Mutating a nanobody against kinase-associated lipoprotein B

The target was kinase-associated lipoprotein B from Bacillales, possibly just one domain of it: MNHAGFTAGSLVRASYKTGEYIGEVVEQSSPAKAAVKILAVVKHPKQGNLHHPDNPDVAFFHQRRALSYQEIALMPIETIRPYQGSVPDYHQSLQQALEADMEEMRRTIRFAEKCLAELEQLKKEY

The starting nanobody, numbered sequentially like the target: QVQLVESGGGLVQAGGSLRLSCAASGFTGEILLAAWYRQAPGKEREWVAAILPRSNDTRYADSVKGRFTISRDNAKNTVYLQMNSLKPEDTAVYYCNVDVATDDGGDEEYWGQGTQVTVSA

The predicted pose of the binder on its target:
Amino acid sequence: MNHAGFTAGSLVRASYKTGEYIGEVVEQSSPAKAAVKILAVVKHPKQGNLHHPDNPDVAFFHQRRALSYQEIALMPIETIRPYQGSVPDYHQSLQQALEADMEEMRRTIRFAEKCLAELEQLKKEY
Amino acid sequence: QVQLVESGGGLVQAGGSLRLSCAASGFTGEILLAAWYRQAPGKEREWVAAILPRSNDTRYADSVKGRFTISRDNAKNTVYLQMNSLKPEDTAVYYCNVDVATDDGGDEEYWGQGTQVTVSA
């Protein structure tokens, strides 16, 4: 069965190691992967240890950078979707993705703090 | 055991040239993508250049276009970075990175230990 791939030059949205990007297909490197040139950042990669997600108590907590403008990454074909829109400026897209991730983290911290406060009150009442 | 050994770094005056080499060995799969990255003191590591061996397509970061050329040796698993018109801003540790095909249809990423490039004014 022939696997339909994306043609070189196609604009796509694709994922790489928890980050999401807008890019241009350069070639299909294998049946499972395509080489994609990065044009913009949609979602910033998650921090920490990919094998132990959400665990702060890992031996090595990695700082994970977004892929650079025009960097090539091998993207799993199953994460690749056609992109039909304008391509935002790379630097602006990176800042927006980073700020969105930071705000999400701040919200999670506030939620966890409120939960802990309620549990501490309950502990006093039991 | 997979090994990536970078060489060719050193001290050079602005405007000069260096050629970096990355000798790759110890794997049986095809190299799908090879790249150079660099990291200056106190800065984040950044991508510099890449080559797709199957097509010989090459790509460069804007900061090095026209000055740097990535290539590979047909007879060897060796990747090169020719660096011309060097600037003090190019001062960094340069790392070789390859993605190698695995038997299960995936790939595995490997990094070298780095070679220092210092460009004096």

All structures and outcomes here were computed rather than measured.

The first variant put histidine in place of Gly105 in the binder's CDR3, and the short version was likely worse binding. The glycine had only grazed the target's Ser30 and Ala32. The mutant could not be placed reliably, so the cause was uncertain, though this spot may have had little room for a side chain.

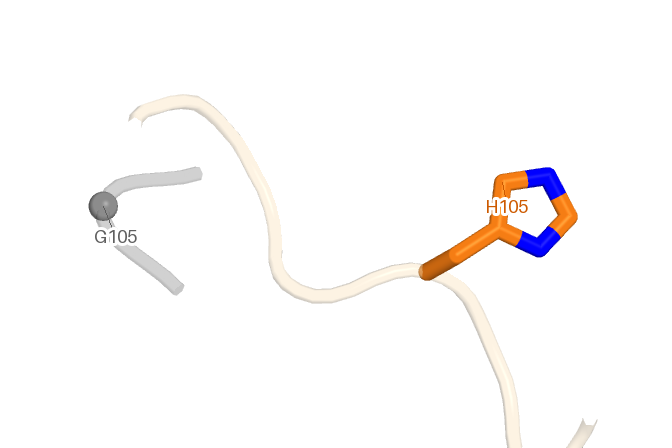
Histidine in place of Gly105, overlaid on the earlier pose with no target residue near enough to draw; close-ups show old side chains gray, new ones orange and target residues blue. Here and below, any dashes link polar atoms that lie close in one sampled model; some don't hold up in repeat predictions, and the text doesn't count them.

Once the binder had glutamine in place of Leu33 and serine in place of Gly105, the predicted interaction weakened sharply. Leu33, in CDR1, had rested against the target's Ile72 and Leu74, and no dependable pose emerged without it. A polar amide is a poor partner for such greasy residues, but the serine could have contributed too.

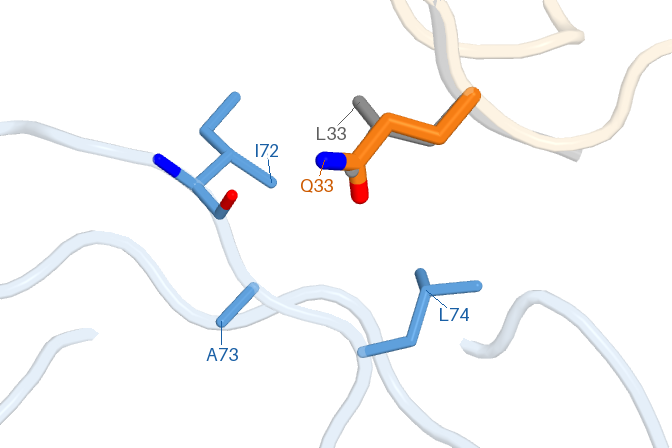
Glutamine in place of Leu33, overlaid on the earlier pose beside the target's Ile72, Ala73 and Leu74.

Next came isoleucine in place of Leu33 with glycine in place of Asp57, and the bottom line was poorer predicted binding. Asp57, in CDR2, had merely brushed the target's Val26. Isoleucine kept position 33 hydrophobic but moved its branch point, while glycine may have loosened CDR2. The pose was too uncertain to separate these possibilities.

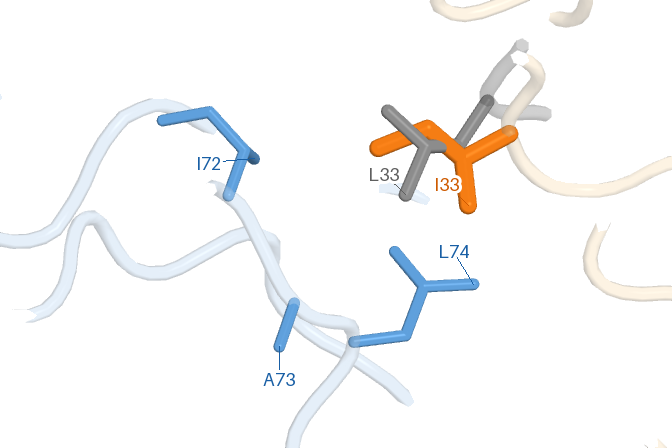
Isoleucine in place of Leu33, with the target's Ile72, Ala73 and Leu74.

Methionine in place of Leu32 plus serine in place of Leu33 made modelled binding much weaker. Both binder leucines had leaned on the target's Leu74, with Leu33 also reaching Ile72. No trustworthy pose resulted. A small polar serine presumably left that patch poorly covered, although methionine's share was unknown.

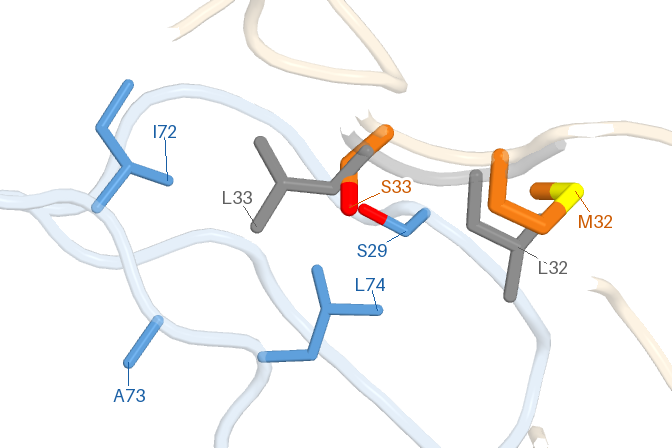
Methionine in place of Leu32 and serine in place of Leu33, overlaid on the earlier pose near the target's Ser29, Ile72 and Leu74.

When the binder acquired glutamine in place of Leu52, the complex was predicted to be far less stable. This CDR2 leucine had nestled among the target's Val26, Glu27, Ala35 and Ile72. The mutant had no convincing pose, but as a lone mutation it tied the loss to this position. Burying an amide among mostly nonpolar neighbors was probably costly.

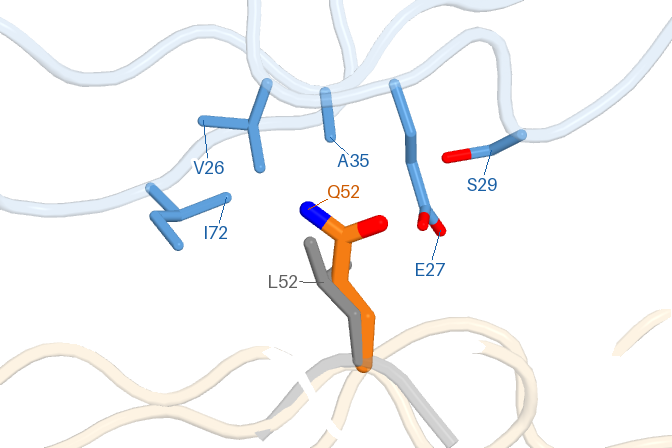
Glutamine in place of Leu52, overlaid on the earlier pose among the target's Val26, Glu27, Ser29, Ala35 and Ile72.

The variant with threonine in place of Ser55 was a weaker predicted binder than the running best. The CDR2 serine had hydrogen-bonded to the target's Glu27. Threonine retained a hydroxyl, yet its placement was unreliable, suggesting that even an extra methyl group could disturb the local geometry.

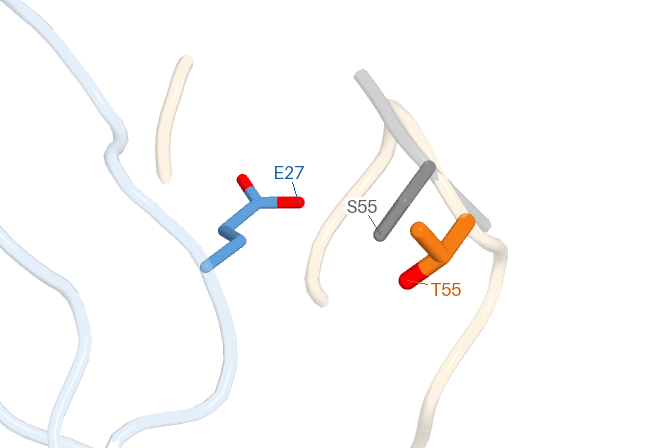
Threonine in place of Ser55, with the target's Glu27.

For phenylalanine in place of Leu33 with leucine in place of Arg54, binding looked likely to be much worse. Arg54, in CDR2, had donated a hydrogen bond to the backbone of the target's Ser29, which a leucine side chain cannot do. The ring at 33 may also have fitted badly against the target's Ile72 and Leu74. Without a settled pose, neither could be singled out.

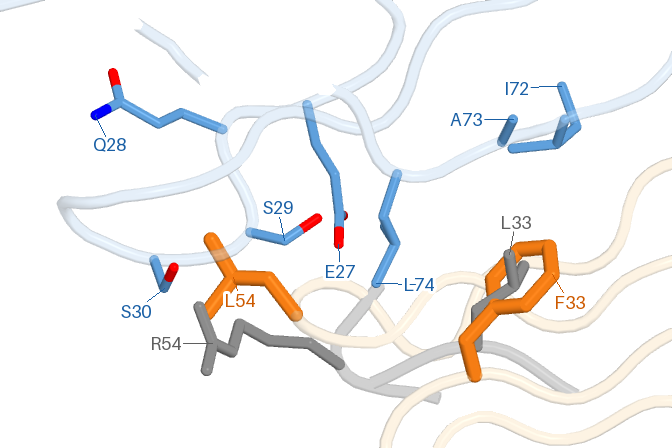
Leucine in place of Arg54 and phenylalanine in place of Leu33, with the target's Glu27 through Ser30 and Ile72 through Leu74.

Once alanine was introduced in place of Asp107 in CDR3, the computed interaction strengthened. The aspartate had formed a salt bridge with the target's Lys33, whereas alanine only skimmed Lys33 and Leu74. However, the binder's Gly105 gained backbone hydrogen bonds to the target's Ser30 and Ala32, and the binder's Leu32 picked up the target's Ser29. The smaller residue apparently let the loop settle closer, which outweighed the salt bridge. This became the running best.

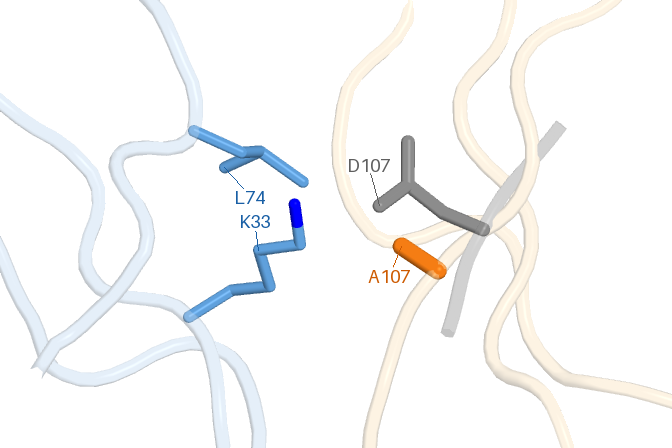
Alanine in place of Asp107, with the target's Lys33 and Leu74.

On that background, the bottom line on threonine in place of Leu33 with tyrosine in place of Gly106 was far poorer predicted binding. Gly106 had lain lightly against the target's Ser30, Ala32 and Lys33. The complex could not be modelled with confidence. Threonine plausibly covered the target's Ile72 and Leu74 less well, and tyrosine may have crowded CDR3.

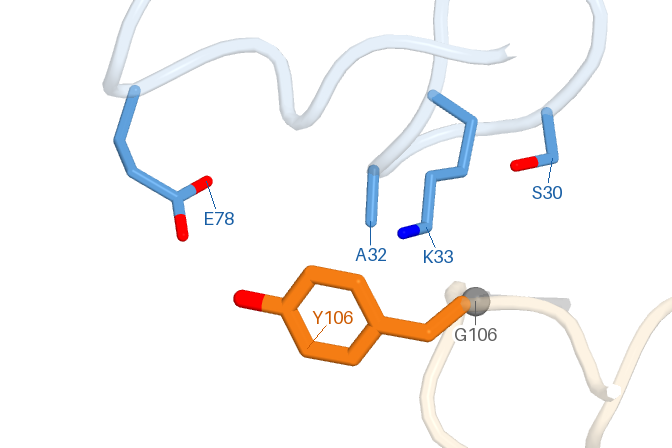
Tyrosine in place of Gly106, overlaid on the earlier pose near the target's Ser30, Ala32, Lys33 and Glu78.

Serine in place of Thr58 made predicted binding essentially no different. Neither residue at this CDR2 position made lasting contact with the target, so the methyl group seemed dispensable. The running best kept its threonine.

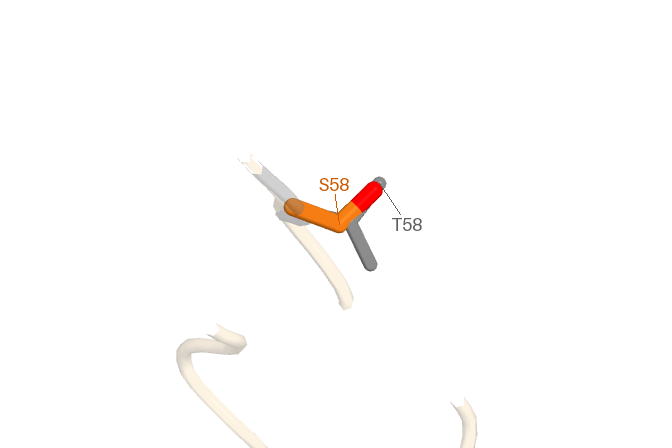
Serine in place of Thr58, with no target residue near enough to draw.

With tyrosine in place of Arg54 and threonine in place of Ala107, the modelled complex was much less stable. The tyrosine lay against the target's Glu27 and made a backbone hydrogen bond with it, replacing arginine's bond to Ser29. Threonine hydrogen-bonded to the target's Lys33. Meanwhile the binder's Trp47 and Ala50 gained contact with the target's Ile72, but its Leu32 lost Ser29, its Leu52 lost Ala35, and its Arg45 neared the target's similarly charged Arg65. The new contacts apparently did not compensate for the shifted fit.

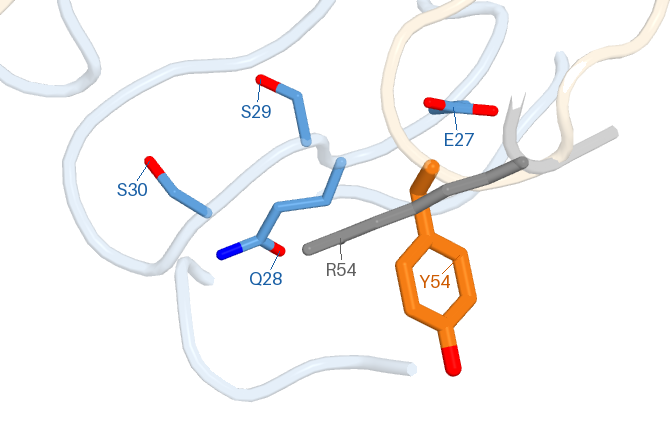
Tyrosine in place of Arg54, with the target's Glu27, Gln28, Ser29 and Ser30.

The variant carrying tyrosine in place of Ser55 was expected to bind more weakly than the running best. Serine's hydrogen bond to the target's Glu27 gave way to a glancing touch, although the binder's Arg54 gained a bond to the target's Gln28 backbone and its Ala50 met Ile72. As with threonine, having a hydroxyl was not enough, and its exact position probably mattered.

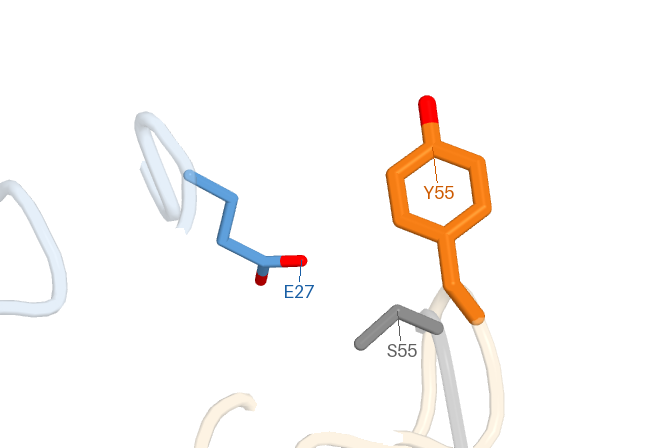
Tyrosine in place of Ser55, with the target's Glu27.

The short version for isoleucine in place of Leu33, this time alone, was likely worse binding. Both side chains sat against the target's Ile72 and Leu74, so the contacts did not explain the drop. Since the two are isomers, I inferred that leucine's shape mattered as well as its greasiness.

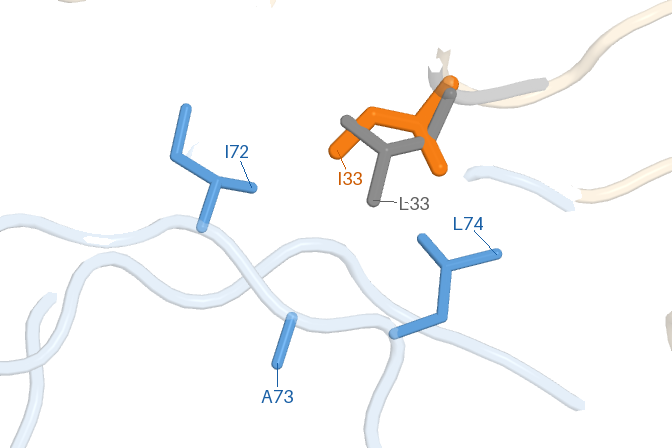
Isoleucine in place of Leu33, beside the target's Ile72, Ala73 and Leu74.

Once lysine stood in place of Arg59 in CDR2, the predicted interaction weakened. Lysine kept the contact with the target's Ile72 and avoided arginine's close approach to the positively charged Lys37 there. However, the binder's Leu52 lost its hold on Ile72, while Ala50 gained one. Arginine may have supported the surrounding packing enough to offset the repulsion.

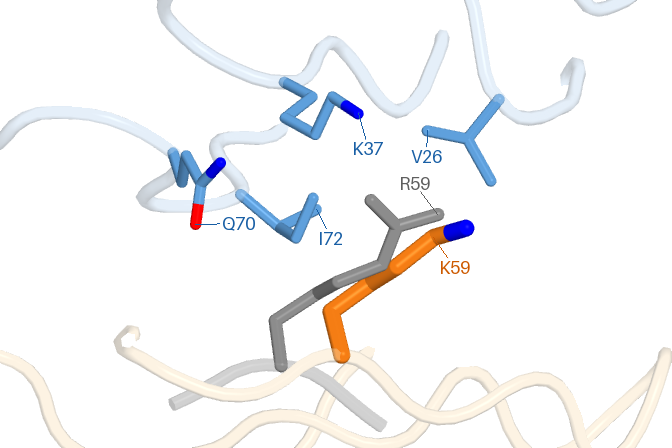
Lysine in place of Arg59, with the target's Val26, Lys37, Gln70 and Ile72.

The bottom line on tyrosine in place of Asp57 with leucine in place of Ala101 was improved predicted binding. Where aspartate had hardly reached the target's Val26, tyrosine lay against both Val26 and Ile72. In CDR3, Ala101 had made no steady contact, and leucine just brushed the target's Ser30. An aromatic ring on a hydrophobic patch was the more obvious explanation, but neither mutation was tried alone. Both joined Ala107 in the running best.

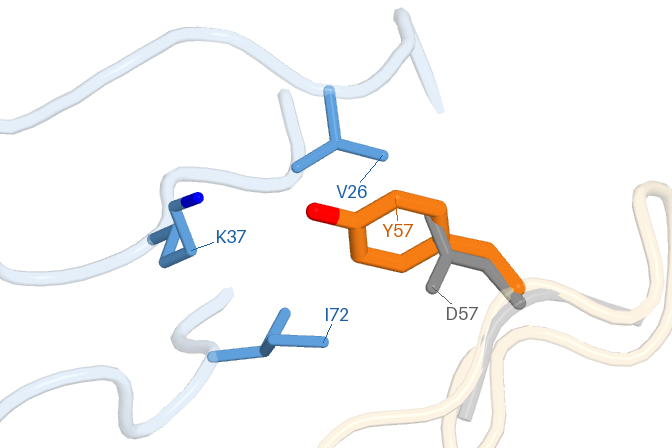
Tyrosine in place of Asp57, with the target's Val26, Lys37 and Ile72.

Tyrosine in place of Arg54 together with phenylalanine in place of Ser55 made computed binding weaker. The tyrosine found no consistent partner, and the phenylalanine only grazed the target's Glu27. The hydrogen bonds to the target's Ser29 backbone and Glu27 both disappeared, and the rings seemed to offer little in return at this polar edge.

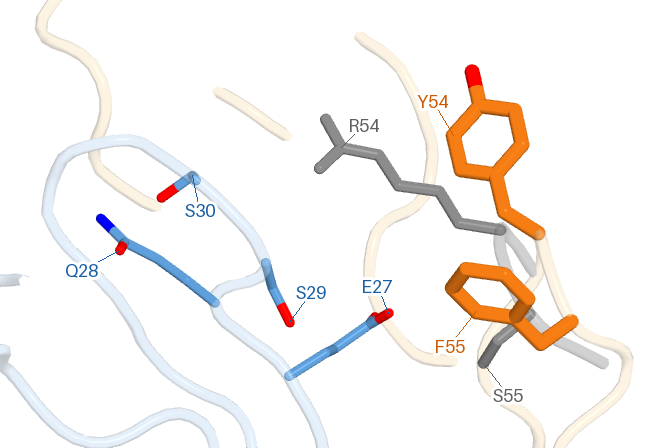
Tyrosine in place of Arg54 and phenylalanine in place of Ser55, with the target's Glu27 through Ser30.

The best design overall therefore carried tyrosine in place of Asp57, leucine in place of Ala101 and alanine in place of Asp107. It had a confidently modelled interface and was predicted to bind far better than the starting nanobody.

Its sequence was: QVQLVESGGGLVQAGGSLRLSCAASGFTGEILLAAWYRQAPGKEREWVAAILPRSNYTRYADSVKGRFTISRDNAKNTVYLQMNSLKPEDTAVYYCNVDVLTDDGGAEEYWGQGTQVTVSA

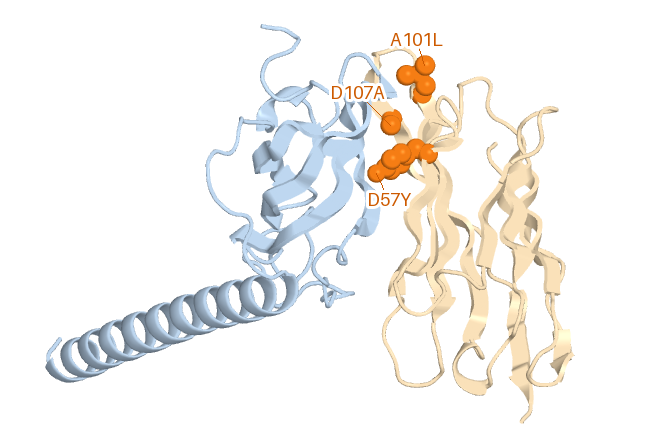
The final complex, with the target pale blue, the binder pale orange and side chains differing from the start as orange spheres.

Above all, the predictions favored well-fitted hydrophobic cover for the target's Val26, Ala35, Ile72 and Leu74. That meant leucines at binder positions 32, 33 and 52, Arg59 alongside, and Tyr57, which arrived paired with Leu101. Around that patch they favored Arg54 bonding to the target's Ser29 backbone, Ser55 bonding to its Glu27, and a compact Gly105, Gly106 and Ala107 stretch that brought the CDR3 backbone up to its Ser30 and Ala32. The binder's framework Tyr37 and Trp47 against the target's Glu71, and its Glu109 salt bridge to the target's Lys17, persisted but were never tested.

The predictions argued against replacing the binder's Leu33, even with isoleucine, putting a polar group at 52, enlarging 55, or adding bulk at 105 and probably 106. They also disfavored giving up either CDR2 arginine, though position 54 was only changed in pairs, and keeping a salt bridge to the target's Lys33 at the apparent expense of a close loop fit.